Target, a bacterial peptidyl-prolyl cis-trans isomerase: MPTTATINTPKGTIEIELFAEDCPETVGNWVKLAKDGFYDGLKFHRVIADFMIQGGCPLGTGTGDPGYKFDDEPSALAKKHTGPGILSMANAGPNTNGSQFFITHVACPWLDGKHGVFGKVTSGQNVVDTIAQGDTMDKVTINEG

Starting minibinder: MTKKEAKKLIEDVIEAIDLLAEKGPPYTKKAKEEVVAFLKRFFKKHNVPEDLAKEYLEKFKKK

This is the structural model for those sequences.
């Protein structure tokens, strides 16, 4: 069984496969934050219809981080933003990964090589597509088989 | 949509692209072409007035 995550939102549930074997550093960080309850109650602070939803900022403004940053993982950077449902790290340039992430509505090939892709939506893309700015991640649950 | 609403939408999507694409330009030639293609589809889907779409696409191409 792959490592998966469930994000419960006011609009429904999003199920995600995490690429834990390929991207142990990026997935490991996100899983640790989720298990610690870091994401619970945080909102999607930037939502652009027909582009992506972005969340995971502890301040809800886009300016927060978890108190650290970590380097780009080459295997995650090598993965591409090929369509809807790509889970990828937001950042402020090379080697500035923290807690913020985004999920795509559409392919975003201009982001390839600049944002580490570490998962994909397996169920609930309709929920991703209906998330509005300010909607919360009520609970993020990790499933490790 | 109103002209004011269209400008806000355009500015929001371009700001999001810029922030996700690193802390500002320059874009590679390929990335710029890919963003331009995406913006054309985005503006059409959201019924952005053609004159505003053209204006902001030309501004983006200069980044």
């Amino acid at each position: 069984m792959p490592t998966t995550a469930t994000i419960n939102t006011p609009k429904g549930t999003i199920e995600i496969e995490l690429f834990a074997e390929d991207c142990p550093e990026t997935v490991g960080n996100w899983v640790k934050l989720a298990k610690d309850g870091f994401y619970d109650g945080l909102k999607f602070h930037r939502v652009i219809a027909d582009f992506m939803i972005q969340g995971g900022c502890p301040l809800g403004t886009g300016t927060g981080d978890p108190g650290y940053k970590f380097d780009d993982e080459p295997s995650a950077l090598a993965k591409k933003h090929t369509g809807p449902g790509i889970l990828s790290m937001a950042n402020a340039g090379p080697n500035t990964n923290g807690s913020q992430f985004f999920i795509t509505h559409v392919a975003c090939p201009w982001l390839d090589g600049k944002h580490g892709v570490f998962g994909k939506v397996t169920s609930g893309q309709n929920v991703v597509d209906t998330i509005a700015q300010g909607d919360t991640m009520d609970k993020v649950t990790i499933n490790e088989g | 949509m109103t002209k004011k609403e269209a400008k806000k939408l355009i500015e929001d999507v371009i700001e999001a692209i810029d922030l996700l694409a690193e802390k500002g330009p320059p874009y590679t030639k390929k990335a710029k072409e890919e963003v331009v293609a995406f913006l054309k589809r985005f503006f059409k889907k959201h019924n952005v007035p053609e004159d505003l779409a053209k204006e902001y696409l030309e501004k983006f191409k200069k980044k």

All structures and effects on binding described here are computational predictions, not measurements.

## Design 1: positions 22 and 45

Together, E22L and K45A were predicted to impair binding severely. In the binder's loop, Glu22 had rested against the target's Gly93, while Lys45, in the second helix, had formed a salt bridge with the target's Asp50. Neither replacement kept a steady contact, and losing that charge pair was a plausible part of the cost. The starting design remained the current lead.

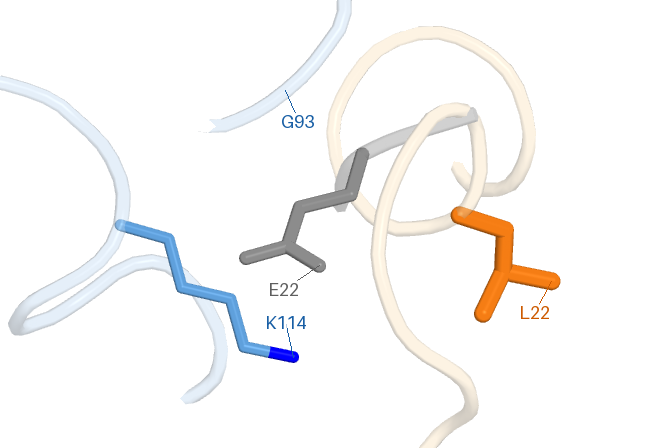
E22L near the target's Gly93 and Lys114, with the old side chain gray, the new one orange and target residues blue. Dashes in these pictures mark polar contacts in a single prediction; some don't hold up in repeat predictions, and the text doesn't count them.

## Design 2: positions 16 and 46

With A16M and H46R, the modelled interaction got weaker. In the binder's first helix, Ala16 had touched only the target's Phe51, whereas methionine also reached its Arg46, Ile48, Met52 and Gln54. At binder position 46, arginine traded histidine's hydrogen bond to the target's Asp50 for a salt bridge. These richer contacts did not explain the decline, and both substitutions were dropped.

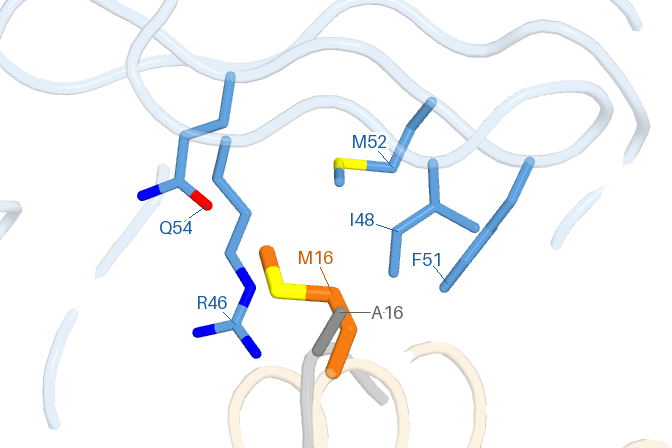
A16M with the target's Arg46, Ile48, Phe51, Met52 and Gln54.

## Design 3: positions 31 and 38

A31E and F38L sent predicted affinity sharply down, leaving no reliable binding geometry. Both second-helix residues had lain against the target's Trp110, with Phe38 also contacting its Phe51 and Val106. A charge beside the tryptophan, or a smaller side chain between the aromatic rings, could have spoiled the fit.

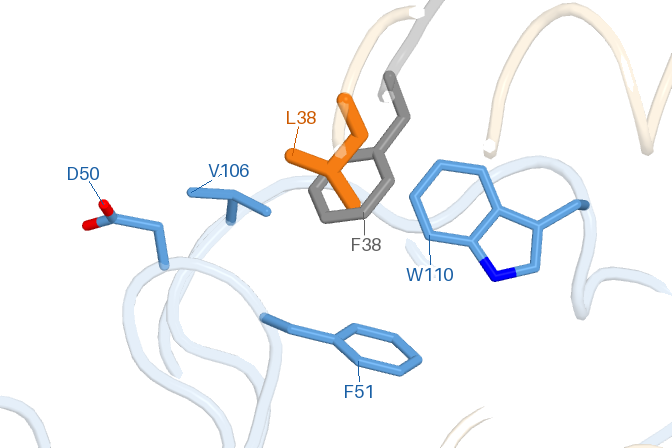
F38L with the target's Asp50, Phe51, Val106 and Trp110.

## Design 4: positions 13 and 35

The pairing of V13F and V35N was predicted to impair binding greatly, and the binder could not be placed with confidence. Val13 had contacted the target's Ile48, and Val35 its Trp110. Phenylalanine may have been too bulky for the first site, or asparagine too polar for the second.

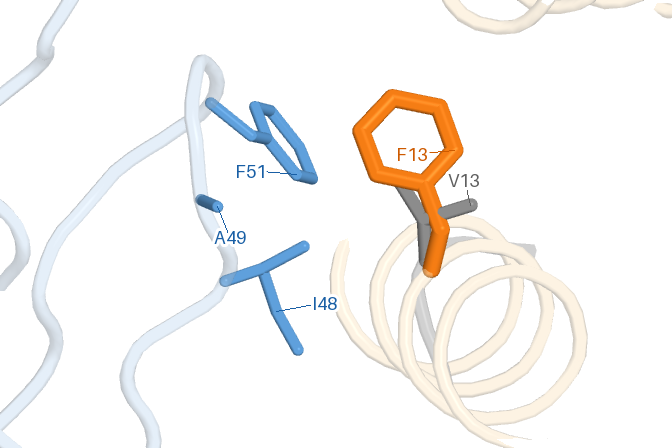
V13F beside the target's Ile48, Ala49 and Phe51.

## Design 5: positions 22 and 23

Substituting E22W and K23L in the loop made the modelled interaction much weaker. Trp22 kept glutamate's contact with the target's Gly93 and extended to its Pro94 and Lys114. Leu23, like the lysine before it, found no steady partner. The binder's Ala31 lost touch with the target's Trp110, but the contacts offered no clear reason for so large a drop.

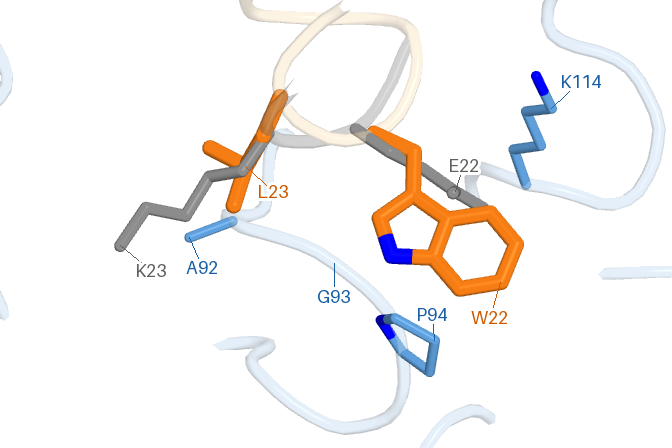
E22W and K23L near the target's Ala92, Gly93, Pro94 and Lys114.

## Design 6: positions 20 and 45

Predicted affinity fell with L20K and K45F. The binder's Leu20 had occupied a hydrophobic pocket formed by the target's Phe51, Met52, Phe102, Leu111 and His115. Lysine only grazed nearby residues and the binder shifted, probably because a charge is costly to bury there. Phe45 still touched the target's Asp50 but could not form a salt bridge. The current lead was unchanged.

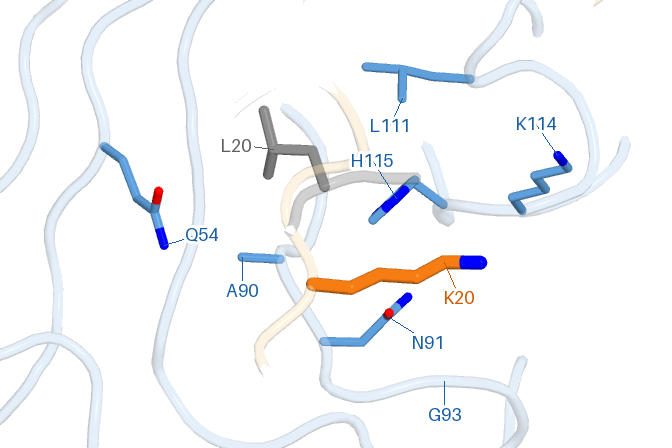
L20K with the target's Gln54, Ala90, Asn91, Gly93, Leu111, Lys114 and His115.

## Design 7: positions 35 and 42

V35I with F42G gave a far weaker modelled interaction and no trustworthy placement. The binder's Val35 had contacted the target's Trp110, and Phe42 had covered its Ile48 and Asp50. Isoleucine was a modest change, whereas glycine removed a whole ring and tends to destabilize helices, making it the likelier culprit.

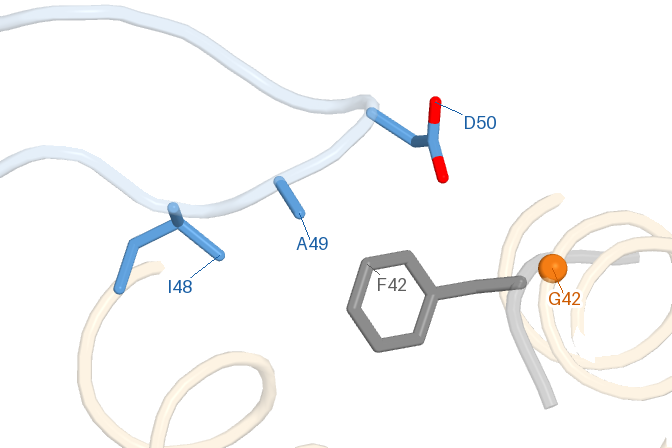
F42G beside the target's Ile48, Ala49 and Asp50.

## Design 8: positions 20 and 35

L20M and V35I were predicted to improve binding. Like leucine, the binder's Met20 sat against the target's Phe51, Met52, Phe102 and Leu111, and its backbone still hydrogen-bonded to His115. Ile35 retained valine's contact with the target's Trp110, although the binder's Ile17 and Ala31 lost theirs. Flexible methionine or larger isoleucine may have fitted better, but the contacts showed no obvious gain. This design became the current lead.

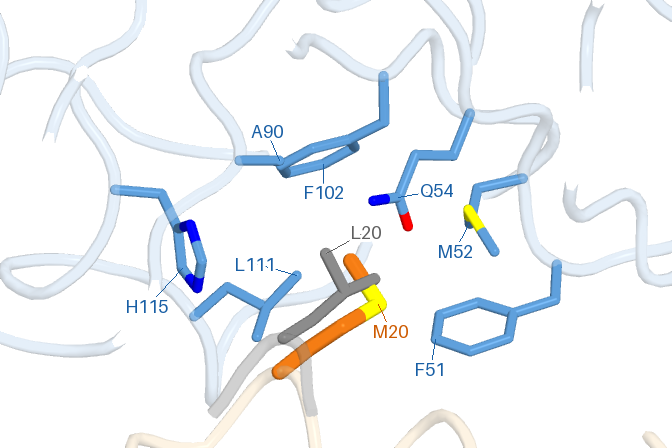
L20M among the target's Phe51, Met52, Gln54, Ala90, Phe102, Leu111 and His115.

## Design 9: positions 17 and 22

Adding I17M and E22G raised predicted affinity. Where the binder's Ile17 had touched only the target's Phe51, methionine reached Trp110 too. Gly22 gave up glutamate's packing on the target's Gly93 and Pro94, but new hydrogen bonds joined the backbone of the binder's Lys23 to the target's Ala92 backbone, and that of Pro25 to Lys114. Glycine's flexibility may have let the loop settle. Both substitutions were carried forward.

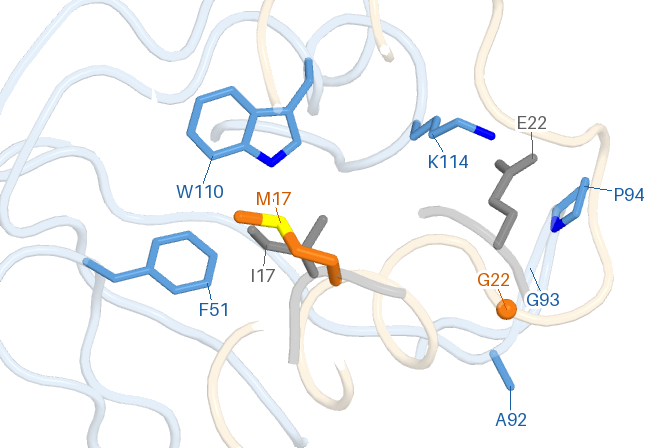
E22G and I17M with the target's Phe51, Ala92, Gly93, Pro94, Trp110 and Lys114.

## Design 10: positions 25 and 35

The modelled interaction weakened drastically with P25W and I35T, and its geometry became uncertain. The binder's Pro25 had touched the target's Pro94 and bonded to its Lys114, so replacing this rigid residue may have reshaped the loop. Threonine, like asparagine earlier, put a polar group where a nonpolar side chain had met the target's Trp110.

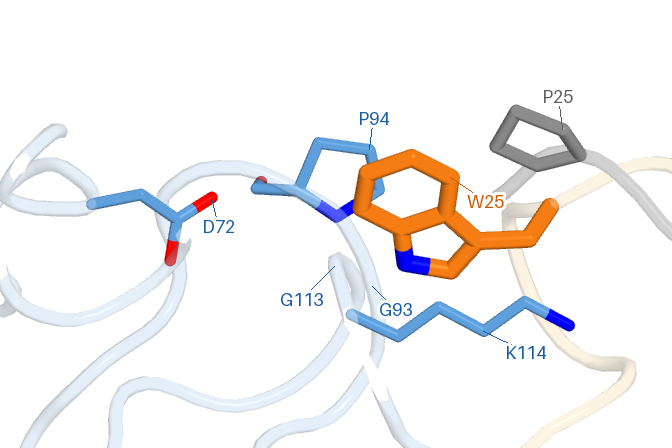
P25W near the target's Asp72, Gly93, Pro94, Gly113 and Lys114.

## Design 11: positions 23 and 31

K23V and A31K brought a steep fall in predicted affinity, with no dependable model of the complex. Valine's branching may have disfavored the loop shape that let the binder's Lys23 bond to the target's Ala92. Ala31, back against the target's Trp110 in the current lead, had now been swapped for either charge, suggesting a preference for something small and neutral.

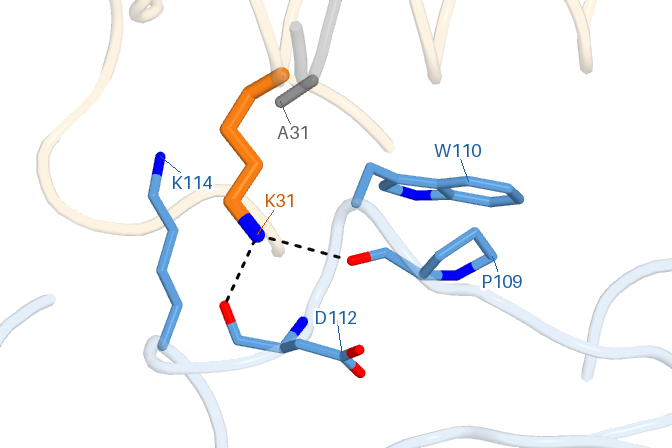
A31K near the target's Pro109, Trp110, Asp112 and Lys114.

## Design 12: positions 16 and 23

With A16Q and K23D, the modelled interaction got stronger. The binder's Ala16 had only brushed the target, but glutamine lay against its Ile48, Phe51 and Met52 and hydrogen-bonded to its Arg46 and Gln54. Methionine had reached the same residues without those bonds, so a polar tip may suit this site.

Asp23 preserved the backbone bond to the target's Ala92. The target's Arg46 also gained a hydrogen bond from the backbone of the binder's Asp12 and a salt bridge with Glu15. Both substitutions entered the current lead.

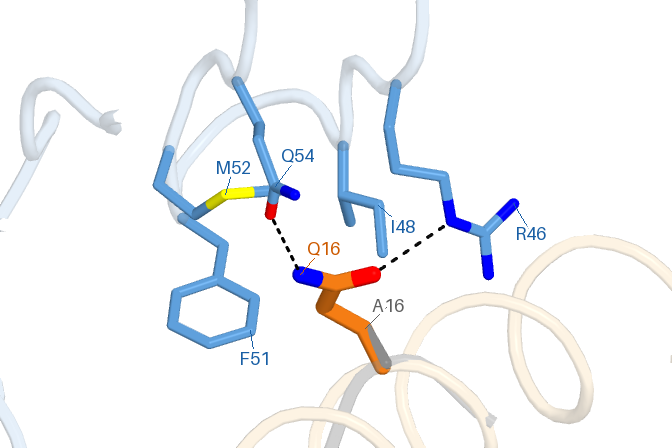
A16Q with the target's Arg46, Ile48, Phe51, Met52 and Gln54.

## Design 13: positions 12 and 21

D12Y and A21L were predicted to impair binding badly, and no convincing arrangement emerged. Tyrosine removed the charge that had paired the binder's Asp12 with the target's Arg46. Ala21 had only skimmed the target's Gly93, and leucine may have crowded that spot.

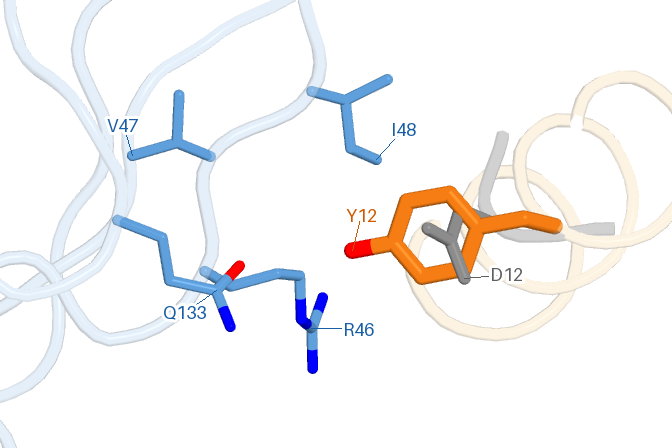
D12Y near the target's Arg46, Val47, Ile48 and Gln133.

## Design 14: positions 13 and 23

Predicted affinity dropped heavily with V13F and D23E, leaving the binder's position unresolved. Val13 had nestled against the target's Ile48 and Phe51, and this second setback involving phenylalanine hinted at limited room. Glutamate kept Asp23's charge, though its extra length might have disturbed the loop's bond to the target's Ala92.

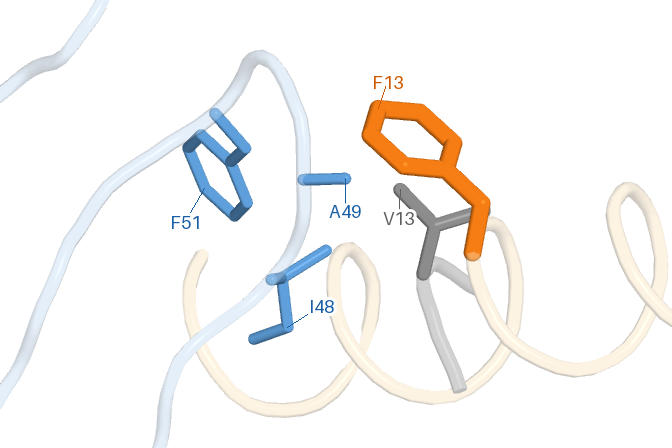
V13F with the target's Ile48, Ala49 and Phe51.

## Design 15: positions 17 and 19

Introducing M17W and L19Y greatly weakened the modelled interaction, and no credible complex resulted. The binder's Met17 had fitted against the target's Phe51 and Trp110, where a rigid tryptophan may have been too large. Leu19 had made only glancing contact with the target's Asn91, so tyrosine's role was unclear.

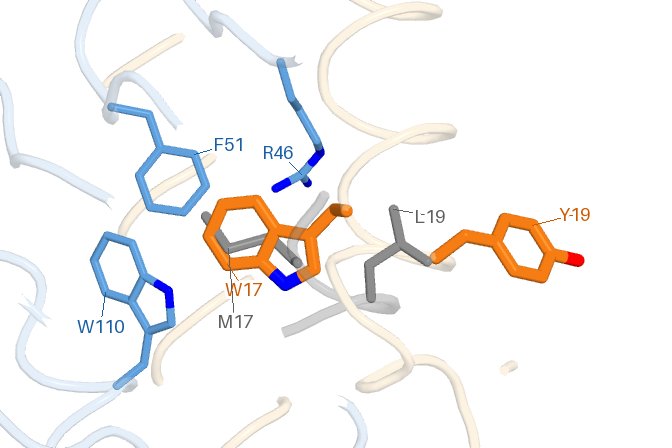
M17W and L19Y with the target's Arg46, Phe51 and Trp110.

## Design 16: positions 16 and 20

Restoring the starting residues through Q16A and M20L cut predicted affinity sharply. Ala16 touched only the target's Phe51, forfeiting glutamine's hydrogen bonds to Arg46 and Gln54, and the binder's Asp12 lost its backbone bond to that arginine. Leu20 stayed in the pocket, contacting the target's Met52 in place of Leu111. The missing polar bonds seemed the likelier cause.

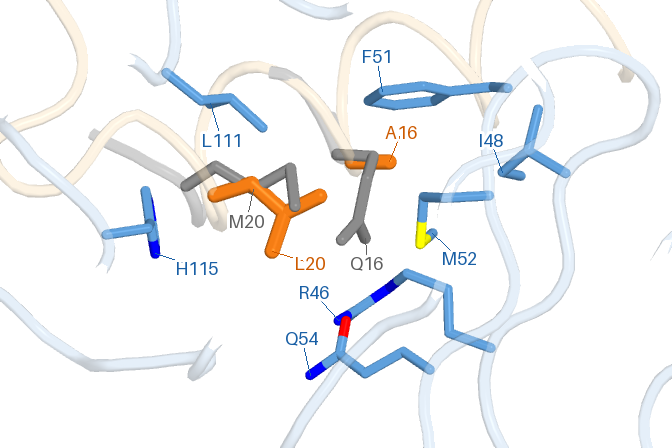
M20L and Q16A with the target's Arg46, Ile48, Phe51, Met52, Gln54, Leu111 and His115.

## Design 17: positions 12 and 46

D12H and H46D were predicted to impair binding severely, and the complex could not be modelled reliably. Histidine, like tyrosine, lacked the negative charge Asp12 had offered the target's Arg46. The binder's His46 had hydrogen-bonded to the target's Ala49 backbone and Asp50, and an aspartate there would probably repel the latter.

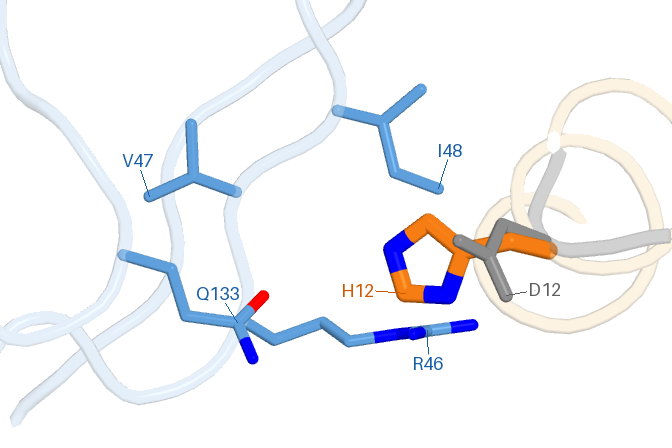
D12H, laid onto the earlier design's pose, near the target's Arg46, Val47, Ile48 and Gln133.

## What the predictions favor

Design 12 was the best overall, carrying A16Q, I17M, L20M, E22G, K23D and V35I. Its interface was confidently modelled, and its predicted binding was far stronger than the starting design's.

Final sequence: MTKKEAKKLIEDVIEQMDLMAGDGPPYTKKAKEEIVAFLKRFFKKHNVPEDLAKEYLEKFKKK

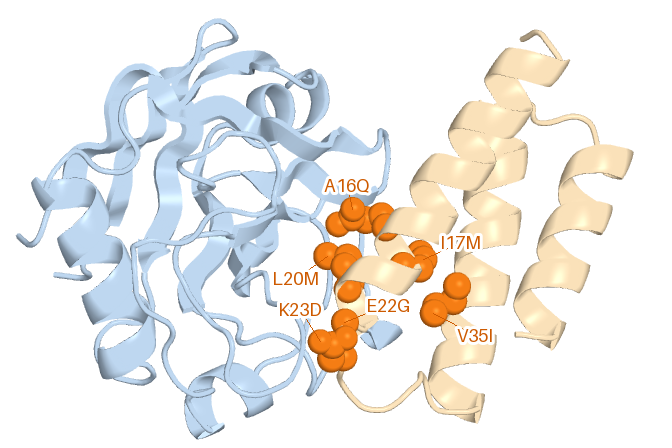
The final complex, with the target pale blue, the binder pale orange and side chains that differ from the start as orange spheres.

Substitutions always came in pairs, so individual preferences remain inferences. The predictions favored a hydrophobic center, with the binder's Met20 in the pocket lined by the target's Phe51, Phe102 and Leu111. Met17 and Phe38 spanned the target's Phe51 and Trp110, while Tyr27, Ala31, Glu34 and Ile35 surrounded that tryptophan. Compact Val13 and aromatic Phe42 covered the target's Ile48.

Around this center, they favored matched polar partners: Gln16 for the target's Arg46 and Gln54, acidic Asp12 and Glu15 for that same arginine, and Lys45 and His46 for its Asp50. The binder's loop did best with Gly22, Asp23 and Pro25, using its backbone to engage the target's Ala92 and Lys114.

On this evidence, a binder should avoid charges at positions 20 and 31, polar side chains at 35, bulky rings at 13, 17 and 25, and large hydrophobic residues at 22. It should also keep the rings at 38 and 42 and the charge pairs at 12 and 45.